Antibody mutations at an acidic, partly hydrophobic site on a DUF2004 protein

This site on a DUF2004 domain-containing protein from Bacillaceae posed a mixed chemical problem. Its strands carried hydrophobic side chains, flanked by glutamates and aspartates that are costly to bury without polar partners.

Target sequence: MEEFVEWFVHMMKSKFGVEVQPERIGSESTELYHDEIDEALIPPNHLEKLPDPLLFQTLIYIDEEENEWIAGIVINEFSKEWLYIVWLKNGEAVSYSFLD

Starting antibody Fv: VH: QVQLVESGGGVVRPGRSLRLSCAASGFKLLFSSMNWVRQAPGKGLEWVAYIKGLDSDKYYRDSVKGRFTISRDDSKNTLYLQMNSLRTEDTAVYYCARNPSPEPFAKYQHPSIDVWGLGTTVTVSS VL: DIVMTQSPLSLSVTPGEPASISCRSSQSLLDHLGRNYLDWYLQKPGHSPQLLIYLASNRYSGVPDRFSGSGSGTEYTLKISRVEAEDVGVYYCMQTVDDPYTFGQGTKLEIK

The predicted pose of the binder on its target:
Amino acid sequence: MEEFVEWFVHMMKSKFGVEVQPERIGSESTELYHDEIDEALIPPNHLEKLPDPLLFQTLIYIDEEENEWIAGIVINEFSKEWLYIVWLKNGEAVSYSFLD
Amino acid sequence: QVQLVESGGGVVRPGRSLRLSCAASGFKLLFSSMNWVRQAPGKGLEWVAYIKGLDSDKYYRDSVKGRFTISRDDSKNTLYLQMNSLRTEDTAVYYCARNPSPEPFAKYQHPSIDVWGLGTTVTVSS
Amino acid sequence: DIVMTQSPLSLSVTPGEPASISCRSSQSLLDHLGRNYLDWYLQKPGHSPQLLIYLASNRYSGVPDRFSGSGSGTEYTLKISRVEAEDVGVYYCMQTVDDPYTFGQGTKLEIK
Repeated sequence: MEEFVEWFVHMMKSKFGVEVQPERIGSESTELYHDEIDEALIPPNHLEKLPDPLLFQTLIYIDEEENEWIAGIVINEFSKEWLYIVWLKNGEAVSYSFLD
Repeated sequence: QVQLVESGGGVVRPGRSLRLSCAASGFKLLFSSMNWVRQAPGKGLEWVAYIKGLDSDKYYRDSVKGRFTISRDDSKNTLYLQMNSLRTEDTAVYYCARNPSPEPFAKYQHPSIDVWGLGTTVTVSS
Repeated sequence: DIVMTQSPLSLSVTPGEPASISCRSSQSLLDHLGRNYLDWYLQKPGHSPQLLIYLASNRYSGVPDRFSGSGSGTEYTLKISRVEAEDVGVYYCMQTVDDPYTFGQGTKLEIK
């Protein structure tokens, strides 16, 4: 929990130049099967390299200009390794990363 | 689990104020959209107010606009309904009610109410 | 406001027999993606409401399979294939396609 929030604060600043208030960050663990995924946000050729279902840690923040920032971290259920990160700004994907 | 417990109801005269509280446990209010729904004695359910998760946009039924304010305190994980200028027609059991957390990566969302509190009774009479 | 009209308003059913409840909306409950924003709730005597069906036809977790929902647009139906004593209460439909969100008047189900 704290690890995800600290990472999000760091990345919002370093990657997007946005200062965030840690207490205003929403964070939740969720599970989605591949056939539930919006393909406009996570392409099928990325999904085929990832587990089914996906275990997400999702972080959400609304900045002072009312932009919605979302980070989705796909985590291996057993090892707890981070497999993939997707960033959304205002409902559109702006960054993808595979972590190996 | 997930639990919602309302408090702050009581008997008051018309024109007075009350503040209802809803303590949430088992989930964080910030991430969920929240509702107040009321039920007058012997009557059906009536949606009152809604606050969106994260951005805190607020929506009210017309009959309570300007008199009621929905709010939340994320540090206390508590939802509020400030009720001013109370009228006899506001007499009801008031339920705190949760929408499921958003799934931003899913194809679709549904704003159903999946968890309801036990209710708190507000009586407005002379 | 979208008006939700339920019928019947009261229903008396012999245990083991089917029951059917209608809900009609004054406007379409479809979104641009073809989803039907219609829920069904049960309020048992002395209890708060509980979700049964969402998006017209999906059973909520833990809801028995004797409950089913159908319909589209402006007309929706909740069916109980075999009524049990625990199904007694008031059933409400609710739309969430447009604010203010609105409920039907309720249908009271009783055991004969």

All structures and binding effects here came from computation rather than measurement. Residues are numbered sequentially along each chain, not by an antibody scheme.

In the starting model, heavy-chain CDR-H3 lay across the target's strands and reached its Asp35 to Asp38 stretch, while CDR-H1 and CDR-H2 met near target Ile60. Each variant was made from, and compared with, the current lead, initially this Fv.

1. Heavy-chain L54D replaced a CDR-H2 leucine that rested against target Ile60 and Ile62. Computed binding was about the same. The aspartate found no steady partner, but heavy-chain Phe31 picked up target Ile62, which may have compensated.

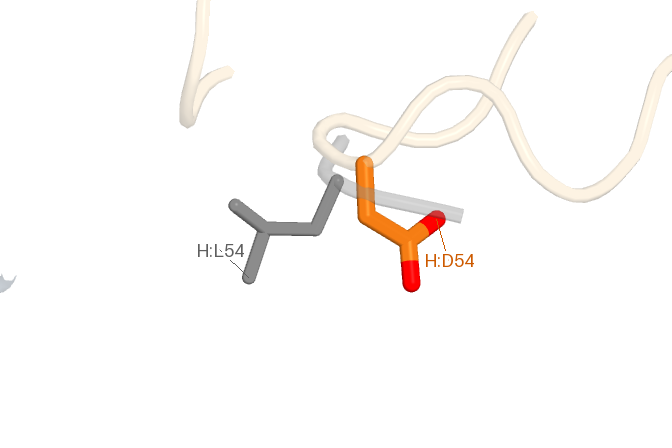
Heavy-chain L54D, with the old binder laid onto the new pose, the old side chain gray and the new one orange; target residues, blue in close-ups, are too distant to appear here. In every panel, a dashed line is a polar contact in that particular model; the text counts only contacts that most of the models share.

2. Heavy-chain F31H, E103P and A106L were combined. The phenylalanine had touched target Gly26, Glu28 and Ile60, the glutamate Thr30 and Leu32, and the alanine Leu32. Predicted binding was weaker. The complex could not be modelled reliably, so contacts could not identify a cause.

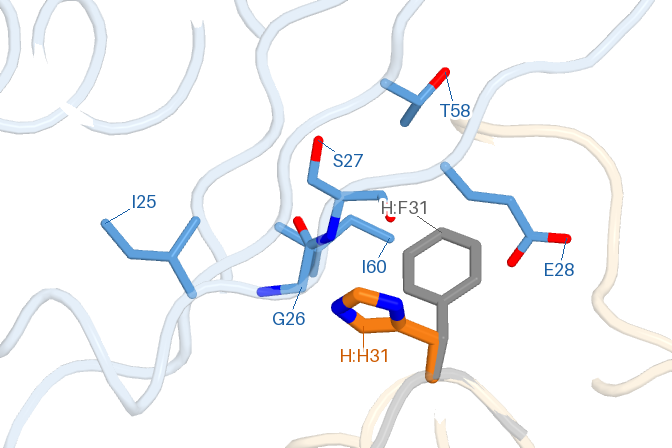
Heavy-chain F31H, laid onto the earlier design's pose, near target Gly26, Glu28 and Ile60.

3. Heavy-chain F31Y and E103N changed the same phenylalanine and glutamate, while F105E replaced a CDR-H3 ring surrounded by target Leu41, Ile42, Phe56, Ile70, Gly72, Val86 and Leu88. Computed binding went down sharply, and the pose became uncertain. A carboxylate would probably suit that hydrophobic pocket poorly, though its effect was not isolated.

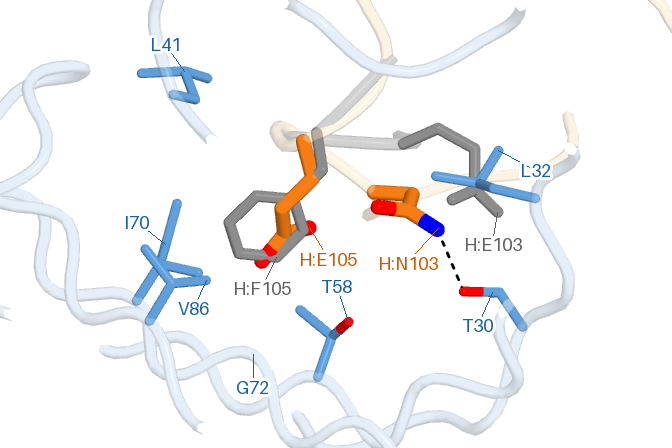
Heavy-chain F105E and E103N, with target Thr30, Leu32, Leu41, Ile70 and Val86.

4. Heavy-chain S101N altered a CDR-H3 serine hydrogen-bonded to target Glu28. The predicted effect was neutral. Asparagine kept the bond and added some packing against that glutamate, suggesting that either small donor could serve.

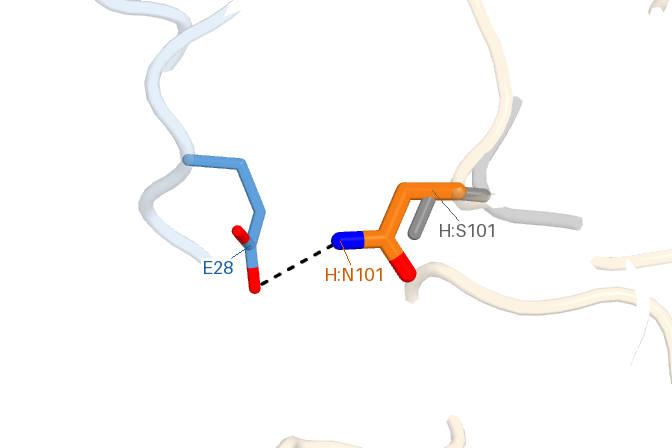
Heavy-chain S101N beside target Glu28.

5. Heavy-chain L54K, E103D and A106L changed residues covering target Ile60, Ile62, Thr30 and Leu32. The modelled interface deteriorated. The lysine formed a salt bridge with target Glu68, the aspartate hydrogen-bonded to Thr30 while touching Leu32, and the leucine reached Leu32 and Glu36. These plausible contacts did not explain the loss.

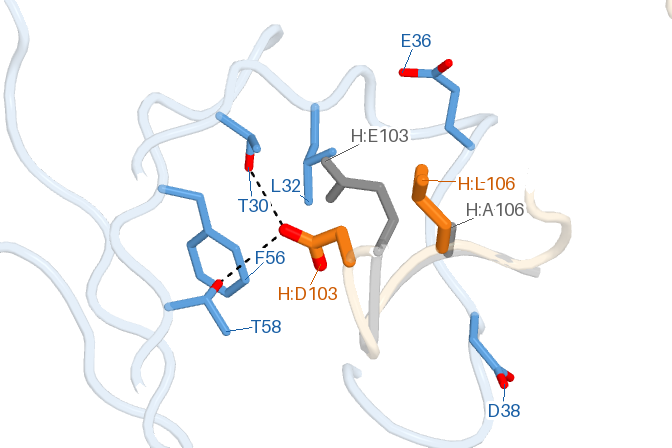
Heavy-chain E103D and A106L, with target Thr30, Leu32 and Glu36.

6. Heavy-chain F105N alone replaced the phenylalanine that filled the hydrophobic pocket and shared a backbone hydrogen bond with target Asp38. Predicted binding was far weaker, and no reliable pose emerged. Asparagine retains the same backbone groups, so the likely cause was the loss of a large nonpolar anchor.

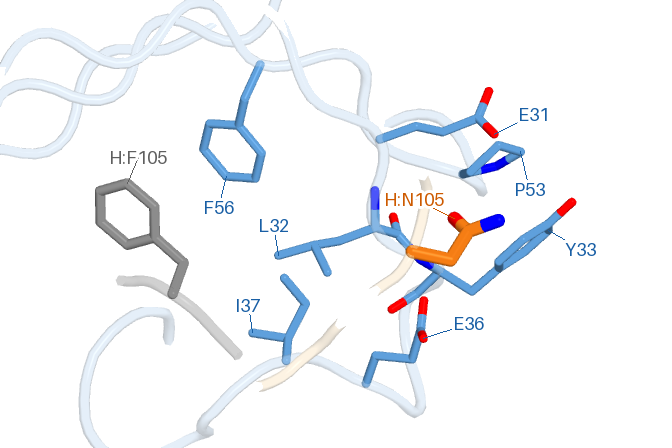
Heavy-chain F105N, laid onto the earlier design's pose, with target Leu32, Ile37 and Phe56.

7. Heavy-chain F31K, D55W and P104T changed the ring beside target Gly26, Glu28 and Ile60, a CDR-H2 aspartate without steady contacts, and a proline against target Thr58 and Ile70. The set was predicted to impair binding. The antibody's placement was uncertain, leaving lost nonpolar packing as only a possible explanation.

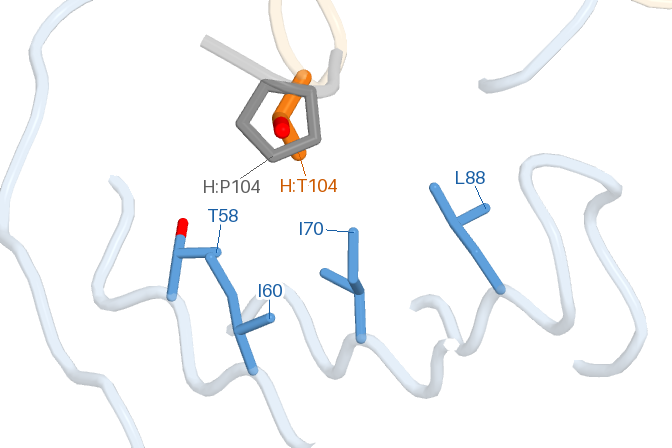
Heavy-chain P104T among target Thr58, Ile60, Ile70 and Leu88.

8. Light-chain N58H replaced a CDR-L2 asparagine with no lasting target contact. Computed binding went up, and this variant became the current lead. Histidine lay against target Tyr33 and Glu36 and hydrogen-bonded to Asp35. The pose shifted, adding hydrogen bonds from light-chain Tyr54 to target Glu36 and from the backbone of light-chain Arg59 to target Tyr33. This foothold apparently outweighed reduced packing by heavy-chain Phe31 and the lost bond from heavy-chain Ser101.

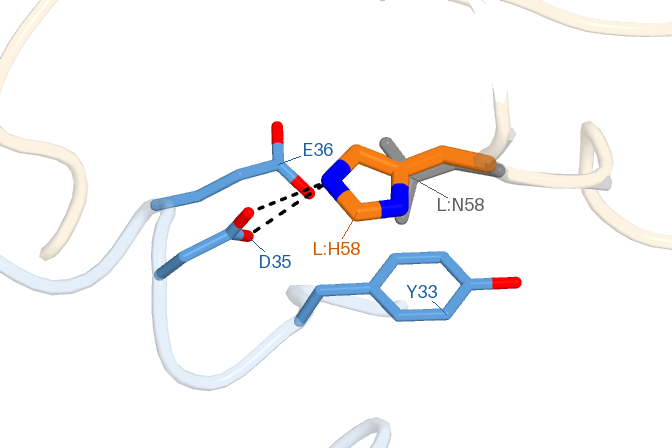
Light-chain N58H, with the old binder laid onto the new pose, beside target Tyr33, Asp35 and Glu36.

9. Heavy-chain E103D, at target Thr30 and Leu32, accompanied light-chain H58N, which removed the new histidine, and Y101P, at a CDR-L3 position without steady contacts. The predicted effect was strongly negative. The aspartate kept both neighbours, but the pose shifted and the light-chain foothold vanished as earlier heavy-chain contacts returned. The reversion probably contributed, and proline may also have disturbed its loop.

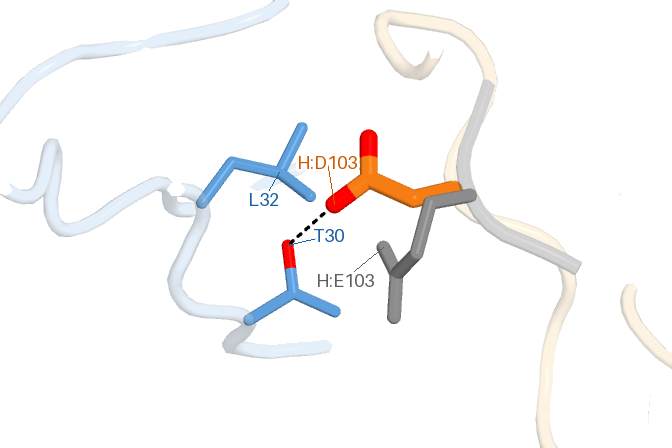
Heavy-chain E103D beside target Thr30 and Leu32.

10. Heavy-chain E103L came with light-chain H58E and R59I, replacing residues hydrogen-bonded to target Thr30, Asp35 and Tyr33, respectively. Computed binding went down. The leucine touched target Thr30, but in the shifted pose neither new light-chain residue held a contact, and light-chain Tyr54 lost target Glu36. The acidic helix may have repelled the introduced glutamate.

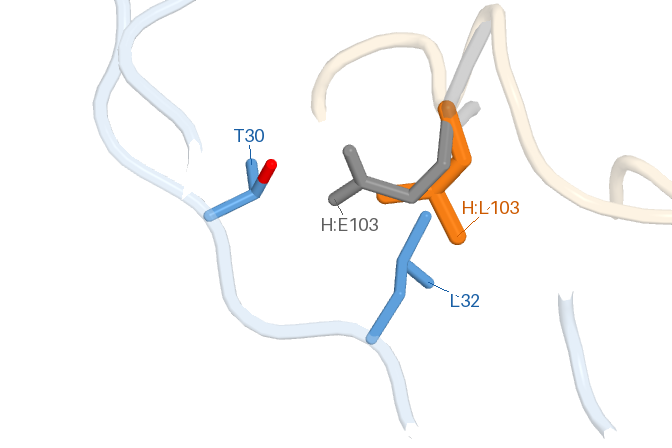
Heavy-chain E103L beside target Thr30 and Leu32.

11. Heavy-chain P102H and A106L were joined by light-chain R35F in CDR-L1. Of the old residues, only the alanine had a steady partner, target Leu32. The modelled interface improved, and all three mutations entered the current lead. The leucine spanned target Leu32 and Glu36, the phenylalanine met target Asp35, and the histidine made no steady contact. Heavy-chain Lys28 also engaged target Glu23 to Ile25. Broader packing may have helped, but no mutation could be singled out.

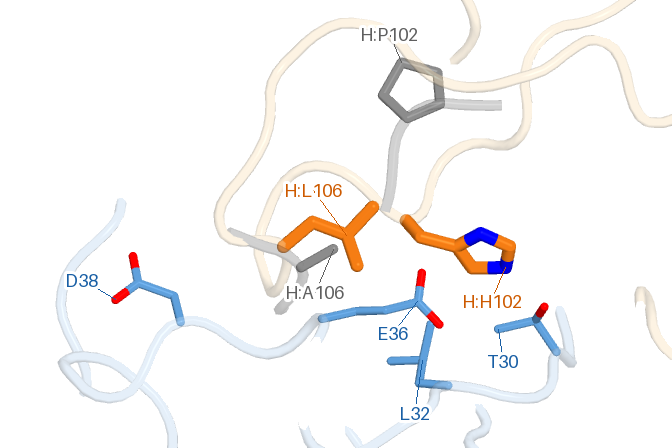
Heavy-chain A106L and P102H, with target Thr30, Leu32, Glu36 and Asp38.

12. Heavy-chain G26S and L106I and light-chain S61D changed a glycine without steady contacts, the leucine on target Leu32 and Glu36, and a serine on target Glu31. Predicted binding was essentially unchanged. The new serine stayed unengaged, isoleucine retained only target Leu32, and aspartate sat near the like-charged Glu31. These positions seemed tolerant, unless opposing effects cancelled.

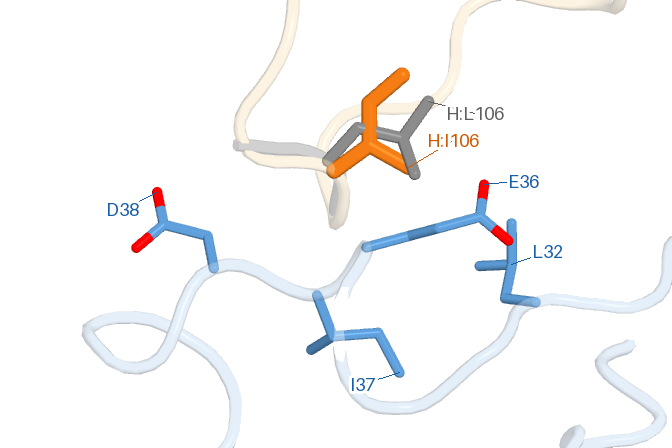
Heavy-chain L106I, with target Leu32, Glu36, Ile37 and Asp38.

13. Light-chain Y54K, L55Y and S61F replaced a framework tyrosine touching target Tyr33 and hydrogen-bonded to Glu36, a leucine on Glu36, and the serine on Glu31. The predicted effect was negative. Lysine formed a salt bridge with target Glu36, the new tyrosine only grazed it, and phenylalanine lay against Glu31. Heavy-chain Tyr108 lost its bond to target Glu36. The charge pair may have been a poor substitute for the original tyrosine contacts.

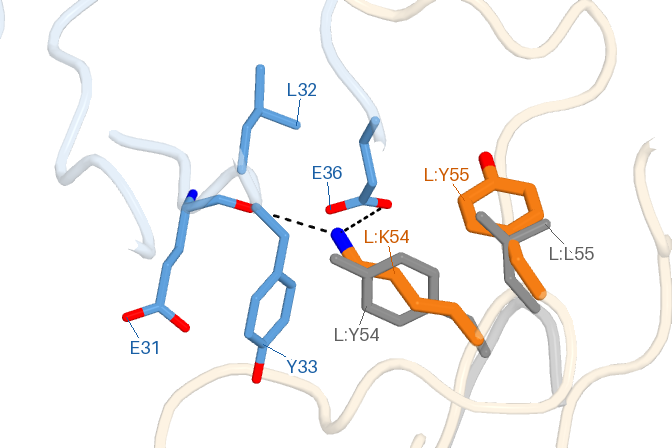
Light-chain Y54K and L55Y, with target Glu31, Tyr33 and Glu36.

14. Heavy-chain H102P and L106A and light-chain H58N restored starting residues. The first position had no steady partner, while the others covered target Leu32, Tyr33, Asp35 and Glu36. Predicted binding was weaker. Alanine kept only target Leu32, proline and asparagine held no contacts, and heavy-chain Arg98 lost a salt bridge to target Glu28. Given variant 8, removing the light-chain histidine was a likely contributor.

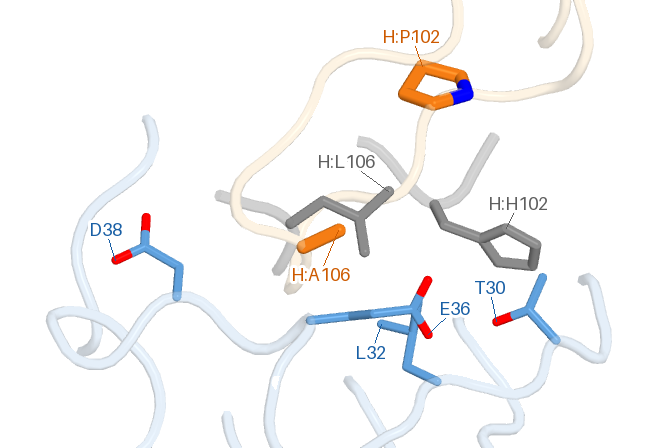
Heavy-chain L106A and H102P, with target Thr30, Leu32, Glu36 and Asp38.

15. Heavy-chain K28L, E103D and L106R changed a CDR-H1 lysine lying along target Glu23 to Gly26, a glutamate now without steady contacts, and the leucine on target Leu32 and Glu36. The combination was predicted to improve binding and became the current lead. The new leucine rested on target Arg24 and Gly26, aspartate brushed Thr30 and nearby residues, and arginine lay against Leu32. Moving a positive charge away from target Arg24 and toward the acidic helix may have helped, but the contacts did not clearly explain the gain.

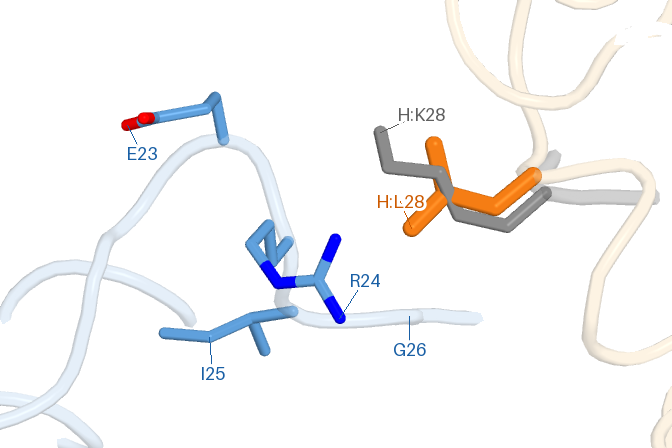
Heavy-chain K28L beside target Glu23, Arg24, Ile25 and Gly26.

16. Heavy-chain G53A, P100Q and P104F replaced an unengaged glycine, a proline grazing target Glu28, and a proline on target Ile70 and Leu88. Computed binding stayed about level. Alanine and glutamine had no steady partners, while phenylalanine covered target Ile60 and Ile70. Heavy-chain His102 lost the contacts it had by then acquired with target Ile60 and Glu68, suggesting an even trade.

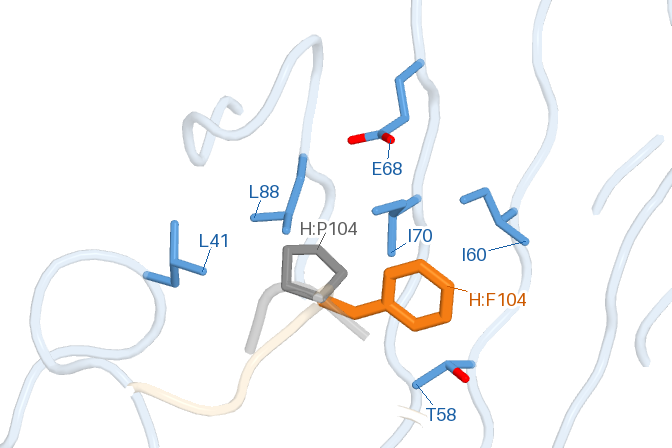
Heavy-chain P104F among target Ile60, Glu68, Ile70 and Leu88.

17. Heavy-chain F31H alone changed the ring against target Gly26, Ile60 and Ile62. The modelled interface deteriorated. The new histidine retained only target Ile60, which heavy-chain His102 no longer touched. A smaller, more polar ring probably covered this hydrophobic patch less well.

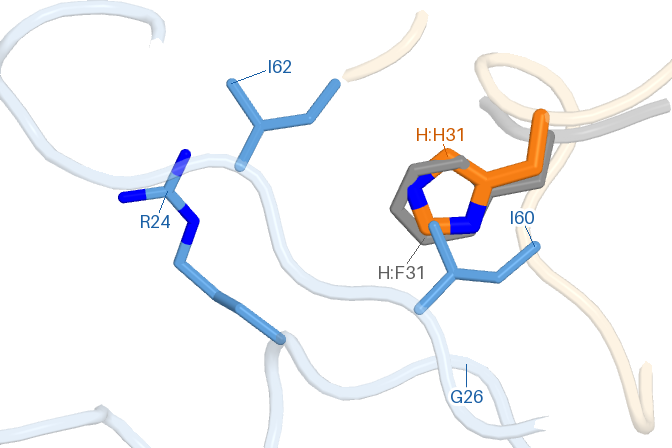
Heavy-chain F31H, with target Arg24, Gly26, Ile60 and Ile62.

Variant 15 was the best design overall, with far stronger predicted binding than the start and a confidently modelled interface. It carried heavy-chain K28L, P102H, E103D and A106R, and light-chain R35F and N58H.

Final Fv: VH: QVQLVESGGGVVRPGRSLRLSCAASGFLLLFSSMNWVRQAPGKGLEWVAYIKGLDSDKYYRDSVKGRFTISRDDSKNTLYLQMNSLRTEDTAVYYCARNPSHDPFRKYQHPSIDVWGLGTTVTVSS VL: DIVMTQSPLSLSVTPGEPASISCRSSQSLLDHLGFNYLDWYLQKPGHSPQLLIYLASHRYSGVPDRFSGSGSGTEYTLKISRVEAEDVGVYYCMQTVDDPYTFGQGTKLEIK

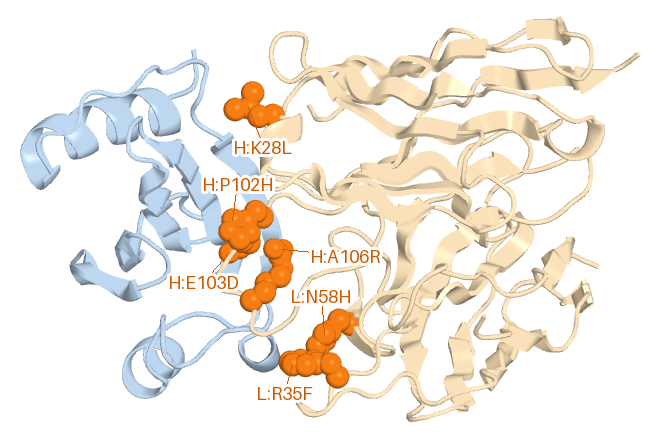
The final complex, with the target pale blue, the binder pale orange, and side chains that differ from the start as orange spheres.

The predictions favored a large hydrophobic anchor, heavy-chain Phe105, in the target's pocket, and a nonpolar ring, heavy-chain Phe31, over target Ile60 and Ile62. Around target Tyr33, Asp35 and Glu36, they favored rings that could both pack and hydrogen-bond. Light-chain His58 had the clearest support, while light-chain Tyr54 and heavy-chain Tyr108 shared that surface. Heavy-chain Arg98 and Ser101 partnered target Glu28, with asparagine an acceptable substitute for the serine. Heavy-chain position 106 reached target Leu32 with varied side chains and appeared more permissive.

The predictions argued against polar replacements for either heavy-chain phenylalanine and against giving up the light-chain histidine. Despite the target's acidity, a new salt bridge was no guarantee: both variants in which an introduced lysine formed one had weaker computed binding, although each also carried other mutations.